A phenylalanine on a loop of the target, an HPt domain-containing protein from Bacteroidota, meets both chains of the antibody Fv studied here. VH also engages the polar residues flanking it, while VL lies against the neighbouring helices. All structures and outcomes here are computed rather than measured, and real binding may differ.

Target: MIDRETFSMTYDNFDKEVVVEIIDIFIAEYADRMAAIKKAIDERNFDGLNKCSHSLKGVVANFYDDTTHHLARQLEMKGKEEVIDGAEEIFLDLKAAAGSLLEELKDLRVQYV

Starting design: VH: QVQLQQSGADLVRPGASVKLSCTASGFTVTDHSMHWVKQRPEQGLEWIGRIIPSKGDTKYAPKFQDKATLTADTSSNTAYLQLSSLTSEDTAVYYCGRNADFDSWGQGTTLTVSS VL: DIVMTQSQKLMSTSVGDRVSITCKASQIVDLLLAWYQQKPGQSPKPLIYLASRRFTGVPDRFTGSGSGTDFTLTINNVQSDDLADYFCLQGRSLPLTFGAGTKLELK

Backbone model:
């Protein structure tokens, strides 16, 4: 869930076209990002899990969705600590939260066109 | 074409106040956020604050909270920076800019505070 | 406050070279990073927004890259007109904060 007040505090400082552009980058990259994290978990690729989750955590920070950010951080730590136990459960929660973020961003985008 | 025209250089005494202006052409200030920065040699650029004229909303960097007041006059398409209780530390070049990505800059106003 | 660090204060180069100027944020700013060029006695000129997008009219020999905390401005085929100060700005969190700048000069 996007913190709409904090989102506005940041993006009211920019032209609407800039906001649309940053939302569109996330929309375009979403599927590949989810697939890369899932693949890293399935292959027990801890370095890949750490790096892909860290990258997602950074991108999600642009949108002030604490739930999705926290879940991405948990998977980042699983990769860093080389612990696979619980990673799939966290990924299922992340996929749900990030999917909701994606839909929320598509809706929010309409206000900026 | 987008342009920000700032008021001319000013020489003032310590303890005084000054009001610097930034007049927009090629766009309407109510459609954007308007920002101010201070530049001193060897100290770089410091963000003072910004105003969103359509909302009347202002935000300031903490070090400028009690020094600067940002206003805008939508009828003249002009943003203002007022600096109070001037000291030698306020001697600088002041820029206005459009939006948080500063996609347009004014030409700068040199302020000199001298006894 | 987010601290923007440009570790190289001065860089010497030759016309035709490729130069890379770095900017590092103390916290994640992801894509909300911009680059500017400033010549003595002039106001800053916008170069890059959203870490990698050129402002209108900026030559394509200027490229921005990076995300998160680590950003690079690359100038390909340096021209004498490119001799200036270059600095980054993060737009993610108030107060907005600038790098201290990197001066590019001829050898």
């Amino acid at each position: 869930m996007i913190d709409r007040e904090t989102f506005s505090m940041t993006y009211d400082n920019f032209d609407k076209e800039v906001v649309v552009e940053i939302i569109d980058i996330f929309i375009a990259e979403y599927a590949d990002r989810m697939a890369a994290i899932k693949k890293a978990i399935d292959e027990r690729n801890f370095d890949g899990l750490n790096k892909c989750s860290h990258s997602l955590k950074g991108v999600v920070a642009n949108f002030y969705d604490d739930t999705t950010h926290h879940l991405a951080r948990q998977l980042e730590m699983k990769g860093k600590e080389e612990v696979i136990d619980g990673a799939e459960e966290i990924f299922l929660d992340l996929k749900a939260a990030a999917g909701s973020l994606l839909e929320e961003l598509k809706d929010l985008r309409v206000q900026y066109v | 074409q987008v342009q920000l025209q700032q008021s001319g250089a000013d020489l003032v005494r310590p303890g005084a106040s000054v009001k610097l202006s930034c007049t927009a052409s090629g766009f309407t200030v109510t459609d954007h956020s308007m920002h101010w920065v201070k530049q001193r040699p060897e100290q770089g650029l410091e963000w003072i604050g910004r105003i969103i004229p359509s909302k009347g909303d202002t935000k300031y960097a903490p070090k400028f909270q009690d020094k600067a007041t940002l206003t805008a006059d939508t009828s003249s398409n002009t943003a203002y920076l007022q600096l109070s209780s001037l000291t030698s530390e306020d001697t600088a070049v002041y820029y206005c800019g459009r939006n948080a990505d500063f996609d347009s800059w004014g030409q700068g106003t040199t302020l000199t505070v001298s006894s | 406050d987010i601290v923007m660090t440009q570790s190289q204060k001065l860089m010497s180069t030759s016309v035709g070279d490729r130069v890379s100027i770095t900017c590092k944020a103390s916290q994640i700013v992801d894509l909300l990073l911009a680059w500017y060029q400033q010549k003595p006695g002039q106001s800053p000129k916008p170069l890059i927004y959203l870490a990698s997008r050129r402002f209108t009219g900026v030559p394509d020999r200027f490229t921005g890259s990076g995300s998160g905390t680590d950003f690079t401005l690359t100038i390909n085929n340096v021209q004498s007109d490119d001799l200036a100060d270059y600095f980054c700005l993060q737009g993610r969190s108030l107060p907005l904060t600038f790098g201290a700048g990197t001066k590019l000069e001829l050898k």

Binder residues carry the prefix VH or VL, and numbering is sequential along each chain, not by an antibody scheme. Each variant is made from the running best, initially the starting design.

## Variant 1

What would you expect from VL R92M in CDR-L3?

Result: Expect much weaker binding. VL R92 hydrogen-bonds to the backbone of target A61 and, through its own backbone, to target T10. Methionine's side chain cannot donate a hydrogen bond, which may matter in this setting, but the variant has no reliable predicted placement to confirm it. The starting design stays.

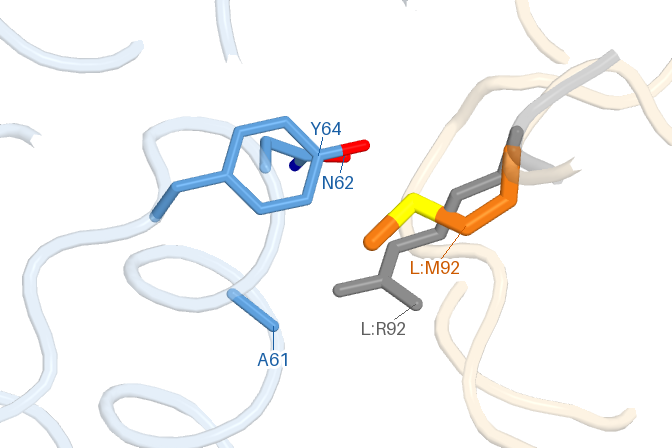
VL R92M overlaid on the earlier pose, with the old side chain gray, the new one orange and target A61, N62 and Y64 blue. In every panel, a dashed line is a polar contact in that particular model; only those that persist from model to model count as bonds in the text.

## Variant 2

Following VL R92M and VL L96F, how does the binder compare with the running best?

Result: It is predicted to bind far worse. VL L96, also in CDR-L3, has no steady target contact, and a ring there does not rescue the methionine. The complex is too uncertain to reveal new contacts, and both changes are dropped.

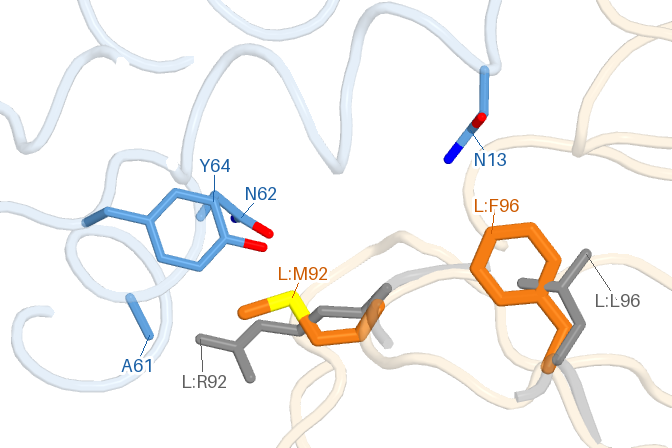
VL R92M and VL L96F overlaid on the earlier pose, with target N13, A61, N62 and Y64.

## Variant 3

Does VL L96F alone weaken binding?

Result: Yes, predicted binding falls sharply. The binder again finds no dependable position. Since the leucine has no steady contact to lose, the likely trouble is the bulk of the rigid ring. Leucine stays.

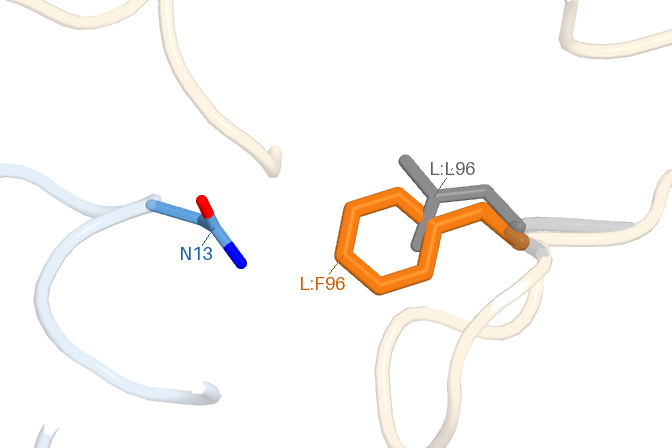
VL L96F overlaid on the earlier pose, with target N13.

## Variant 4

Might VL L50S in CDR-L2 loosen the binder's hold?

Result: Yes, the modelled hold is greatly reduced. VL L50 rests against target V18, E21 and I22, a largely nonpolar patch on one helix. Serine is probably too short and polar to cover it, although its own contacts cannot be placed with confidence. The change is discarded.

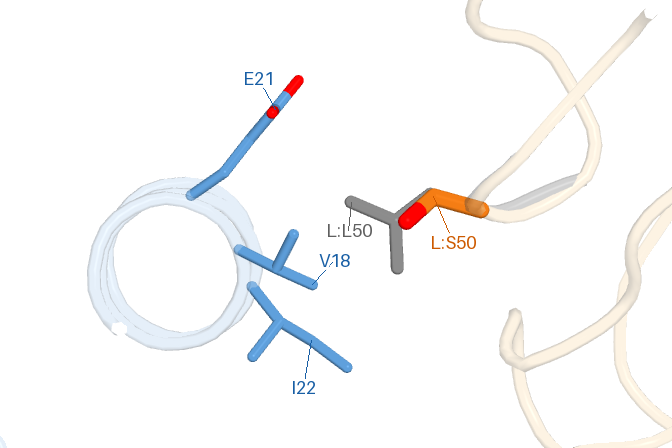
VL L50S overlaid on the earlier pose, with target V18, E21 and I22.

## Variant 5

What does VL R92K do to affinity?

Result: Predicted affinity holds about steady. The arginine's hydrogen bonds give way to lysine packing against target Y64, while VL I28 loses target G58 and VL D30 loses target V59. Those hydrogen bonds therefore seem replaceable, perhaps because the new packing or the retained charge compensates. The running best is unchanged.

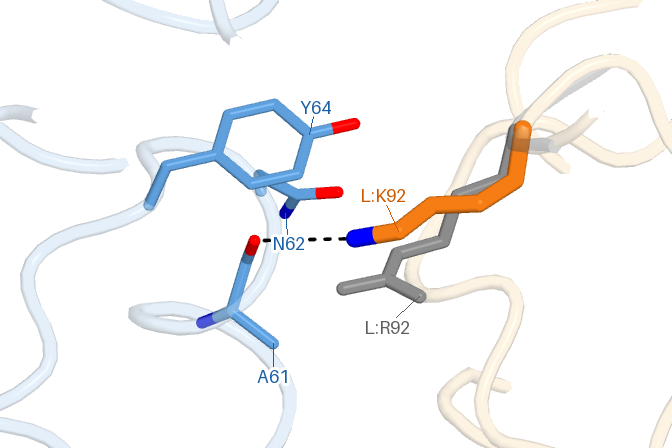
VL R92K with target A61, N62 and Y64.

## Variant 6

What would you expect from VH V29I in CDR-H1 together with VL L96F?

Result: Expect far weaker binding. VH position 29 has no steady target contact with either side chain. VL F96 only grazes target N13, and VL I28 loses target G58. The ring gains little and is already harmful alone, making it the likelier cause. Neither change is kept.

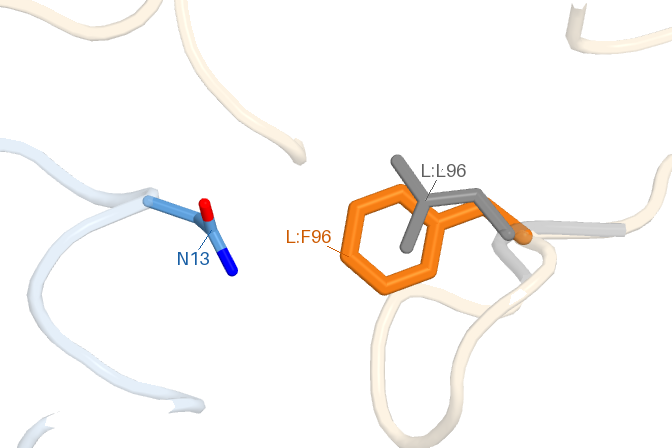
VL L96F with target N13.

## Variant 7

After VH R50Y in CDR-H2, how does the binder compare with the running best?

Result: Its computed binding is much worse. VH R50 hydrogen-bonds to target N13, whereas tyrosine merely lies against it. VL L31 also loses target I25. The target's amide appears to want a polar partner, which the long, flexible arginine can position better than a ring can. Arginine stays.

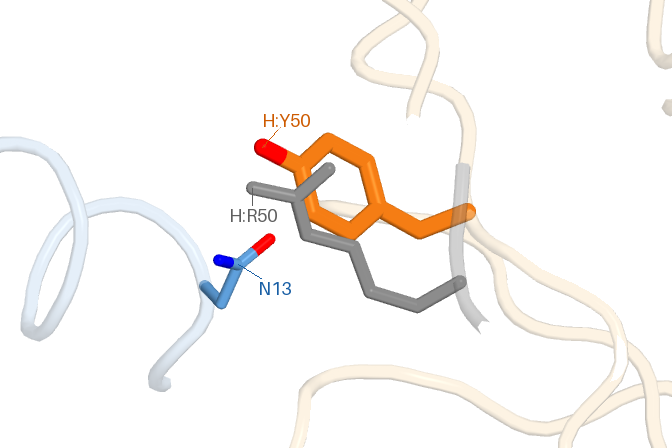
VH R50Y with target N13.

## Variant 8

Does combining VH G56D, VH N99S, VL G91A and VL R92M weaken binding?

Result: No, it strengthens predicted binding. In CDR-L3, VL G91 only brushes target T10 and F14, whereas alanine, with its added methyl, packs against target F14. VL M92 gives up the bond to target A61 but lies against target N62 and Y64, with backbone hydrogen bonds to target T10 and Y64.

In CDR-H3, VH S99 keeps the hydrogen bond to target D15 but lacks asparagine's packing against target F14, and VH D101 also eases off that ring. VH position 56, in CDR-H2, has no steady contact either way.

No single change can take the credit, but a methionine that fails alone is acceptable in this company. All four changes enter the running best.

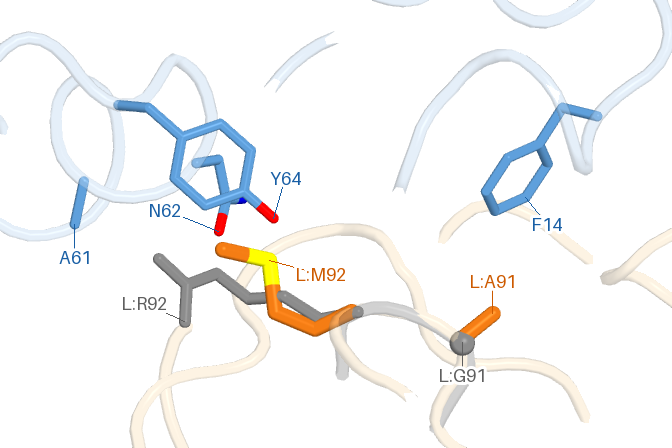
VL R92M and VL G91A with target F14, A61, N62 and Y64.

## Variant 9

Would VH H35V, VH S99N, VH D101Y and VL R53Y together reduce the binder's hold?

Result: Yes, the predicted hold is far weaker. Beforehand, VH H35 grazes target N13, VH S99 bonds to target D15, and VH D101 skims target F14 and V18. VL R53, in CDR-L2, lies along target E21 and I25 and forms a salt bridge with the glutamate. Tyrosine cannot replace that charge, a plausible cost, but with four changes and no trustworthy complex the cause stays open. All are dropped.

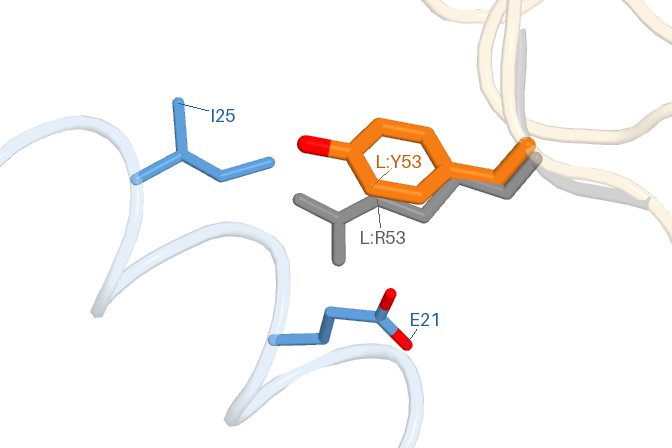
VL R53Y overlaid on the earlier pose, with target E21 and I25.

## Variant 10

What do VH S99F, VL I28L, VL L50T and VL R53H do to affinity?

Result: They lower predicted affinity greatly. The changes remove the hydroxyl facing target D15, reshape the CDR-L1 side chain on target G58, shorten the cover over target V18 and I22, and take away the arginine paired with target E21. Any of these could hurt, and the new arrangement is too uncertain to separate them. None is kept.

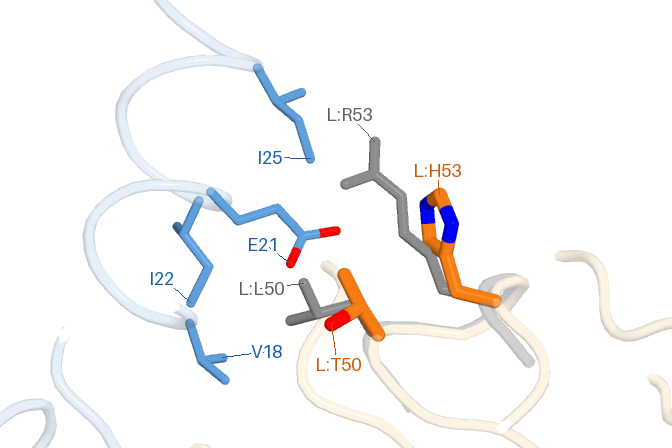
VL L50T and VL R53H overlaid on the earlier pose, with target V18, E21, I22 and I25.

## Variant 11

What would you expect from VH T58I in CDR-H2?

Result: Expect roughly unchanged binding. Neither threonine nor isoleucine makes a steady target contact, which probably explains why trading a hydroxyl for more hydrocarbon matters so little. Threonine stays.

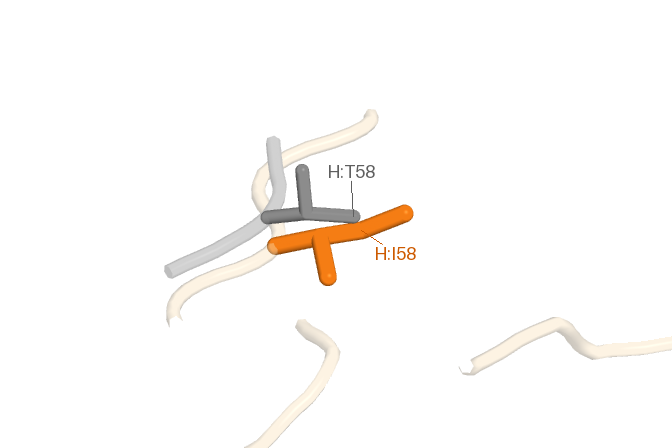
VH T58I, with no target residue near enough to draw.

## Variant 12

Following VH K55R and VL A91F, how does the binder compare with the running best?

Result: It is modelled to bind far worse. VH K55, in CDR-H2, forms a salt bridge with target D12, and VL A91 sits against target F14. Arginine preserves the charge, while phenylalanine adds considerable bulk, so crowding is a reasonable guess. However, neither change is tested alone, and no reliable pose emerges. Both are discarded.

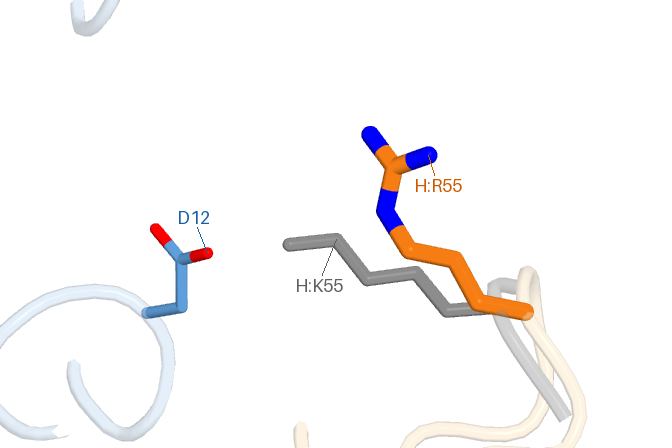
VH K55R overlaid on the earlier pose, with target D12.

## Variant 13

Do VH D101T and VL S93A weaken binding?

Result: No, predicted binding improves. VH D101, in CDR-H3, hardly reaches target F14 and V18, whereas threonine packs against both. A neutral side chain with a methyl group plausibly suits these nonpolar residues better than a carboxylate. VL position 93, in CDR-L3, has no steady contact before or after, though an indirect contribution is possible. The gain comes despite VL M92 losing its backbone bonds to target T10 and Y64. Both changes are carried forward.

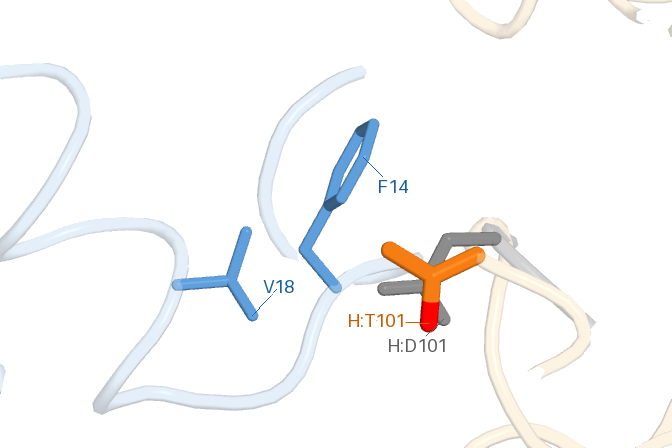
VH D101T with target F14 and V18.

## Variant 14

Might VH S33A and VH S99N loosen the binder's hold?

Result: Yes, the computed hold is much reduced. VH S33, in CDR-H1, hydrogen-bonds to the backbone of target N13, and alanine keeps only the packing against that residue. VH N99 retains the bond to target D15 and adds contact with target F14, while VL L50 loses target V18. The missing hydrogen bond is a likely cost, but the larger asparagine may contribute. Both serines stay.

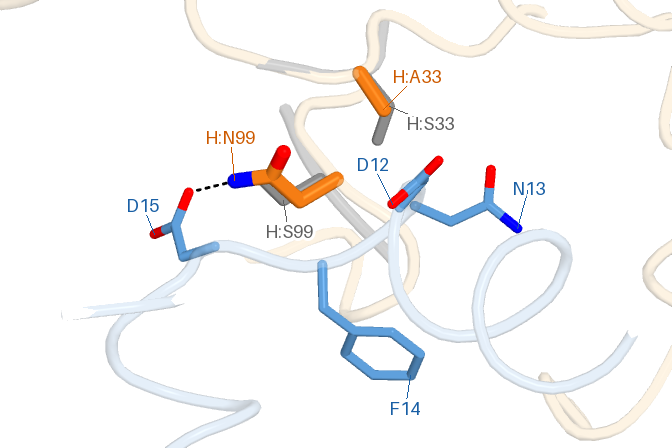
VH S99N and VH S33A with target D12, N13, F14 and D15.

## Variant 15

What do VL V29I and VL A91I do to affinity?

Result: They lower predicted affinity steeply. VL I29, in CDR-L1, loses valine's faint contact with target N62, while VL I91 still meets target F14. Elsewhere, VL I28 gains target H54, but VL L32 loses target Y11 and VL M92 no longer packs against target Y64. The added bulk may shift the VL loops, consistent with variant 12, though neither variant isolates VL position 91. Both changes are dropped.

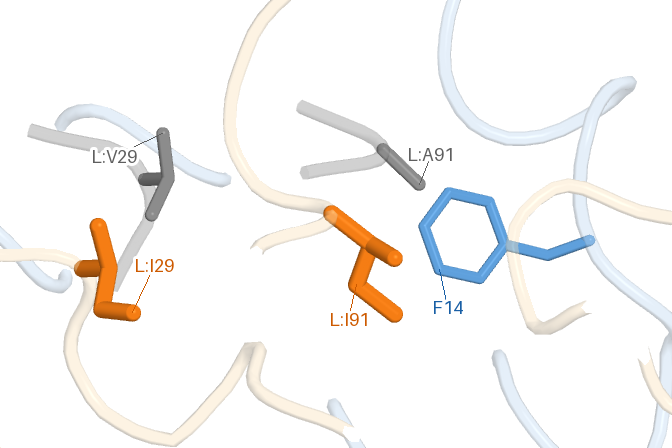
VL A91I and VL V29I with target F14.

## Variant 16

What would you expect from VL A51K in CDR-L2?

Result: Expect stronger binding. Neither alanine nor lysine contacts the target steadily, so direct contact does not explain the gain. In CDR-L1, VL V29 and VL L31 gain backbone hydrogen bonds to target N62, and VL L31 takes over target I22 from VL L32. The lysine may act by repositioning that neighbouring loop. It joins the running best.

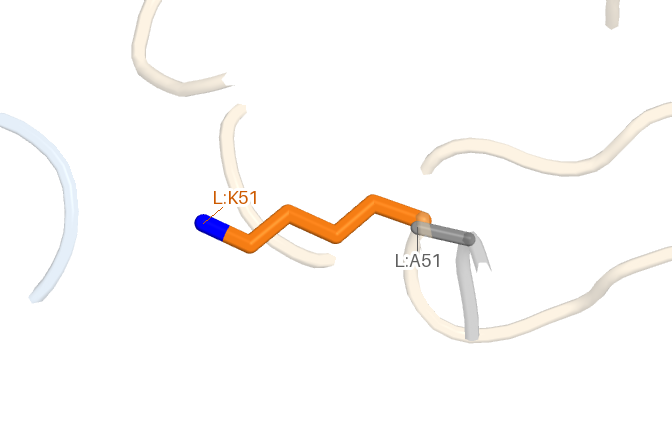
VL A51K, with no target residue near enough to draw.

## Variant 17

After VH D56G, how does the binder compare with the running best?

Result: It is predicted to bind comparably. Neither residue has a steady target contact, and restoring the original glycine with so little effect suggests that the aspartate is a passenger in variant 8. The running best keeps VH D56.

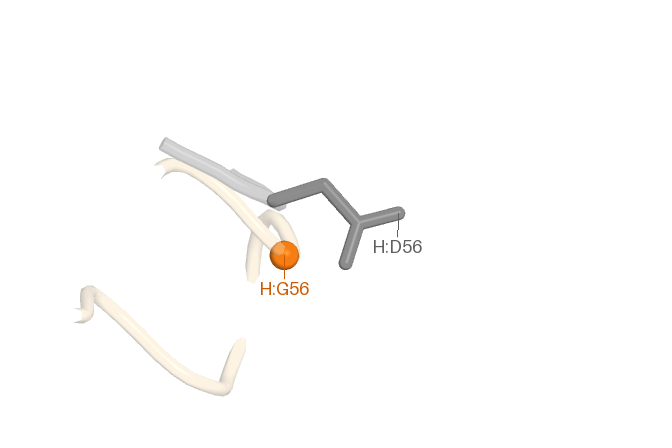
VH D56G, with no target residue near enough to draw.

## What the target wants

The overall best is variant 16, predicted to bind far better than the start, with a confidently modelled interface. It carries G56D, N99S and D101T in VH, and A51K, G91A, R92M and S93A in VL.

Final design: VH: QVQLQQSGADLVRPGASVKLSCTASGFTVTDHSMHWVKQRPEQGLEWIGRIIPSKDDTKYAPKFQDKATLTADTSSNTAYLQLSSLTSEDTAVYYCGRSATFDSWGQGTTLTVSS VL: DIVMTQSQKLMSTSVGDRVSITCKASQIVDLLLAWYQQKPGQSPKPLIYLKSRRFTGVPDRFTGSGSGTDFTLTINNVQSDDLADYFCLQAMALPLTFGAGTKLELK

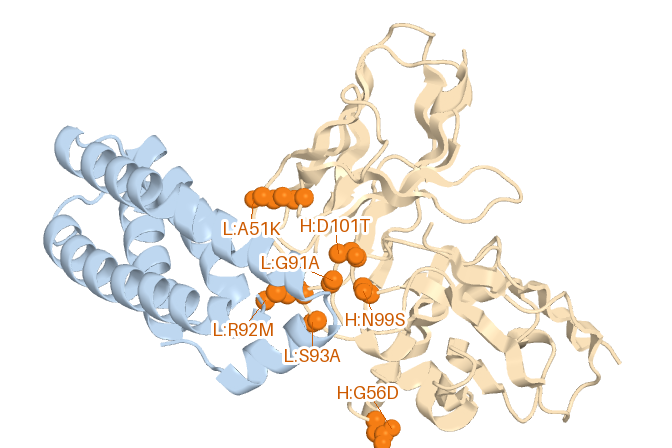
The whole final complex, with the target pale blue, the binder pale orange and side chains that differ from the start as orange spheres.

The predictions favor polar partners for the residues flanking target F14: VH K55 for target D12, VH S33 and VH R50 for target N13, and VH H32 and VH S99 for target D15. Around the ring itself, they favor small, uncharged side chains at VH A100, VH T101 and VL A91, alongside VL L32.

On the helices, they favor leucines at VL positions 31 and 50 covering target V18, I22 and I25, with VL Y49 and VL R53 bonding to target E21. Backbone bonds from CDR-L1 to target N62 accompany VL K51. VL M92 packs against target N62 and Y64 and again shows its backbone bonds in the final model, but it is favored only in combination.

The predictions argue against serine at VL position 50, tyrosine at VH position 50 and phenylalanine at VL position 96. Less certainly, because those changes come in groups, they also discourage bulk at VL position 91 and removing the VH S33 hydroxyl or the VL R53 charge.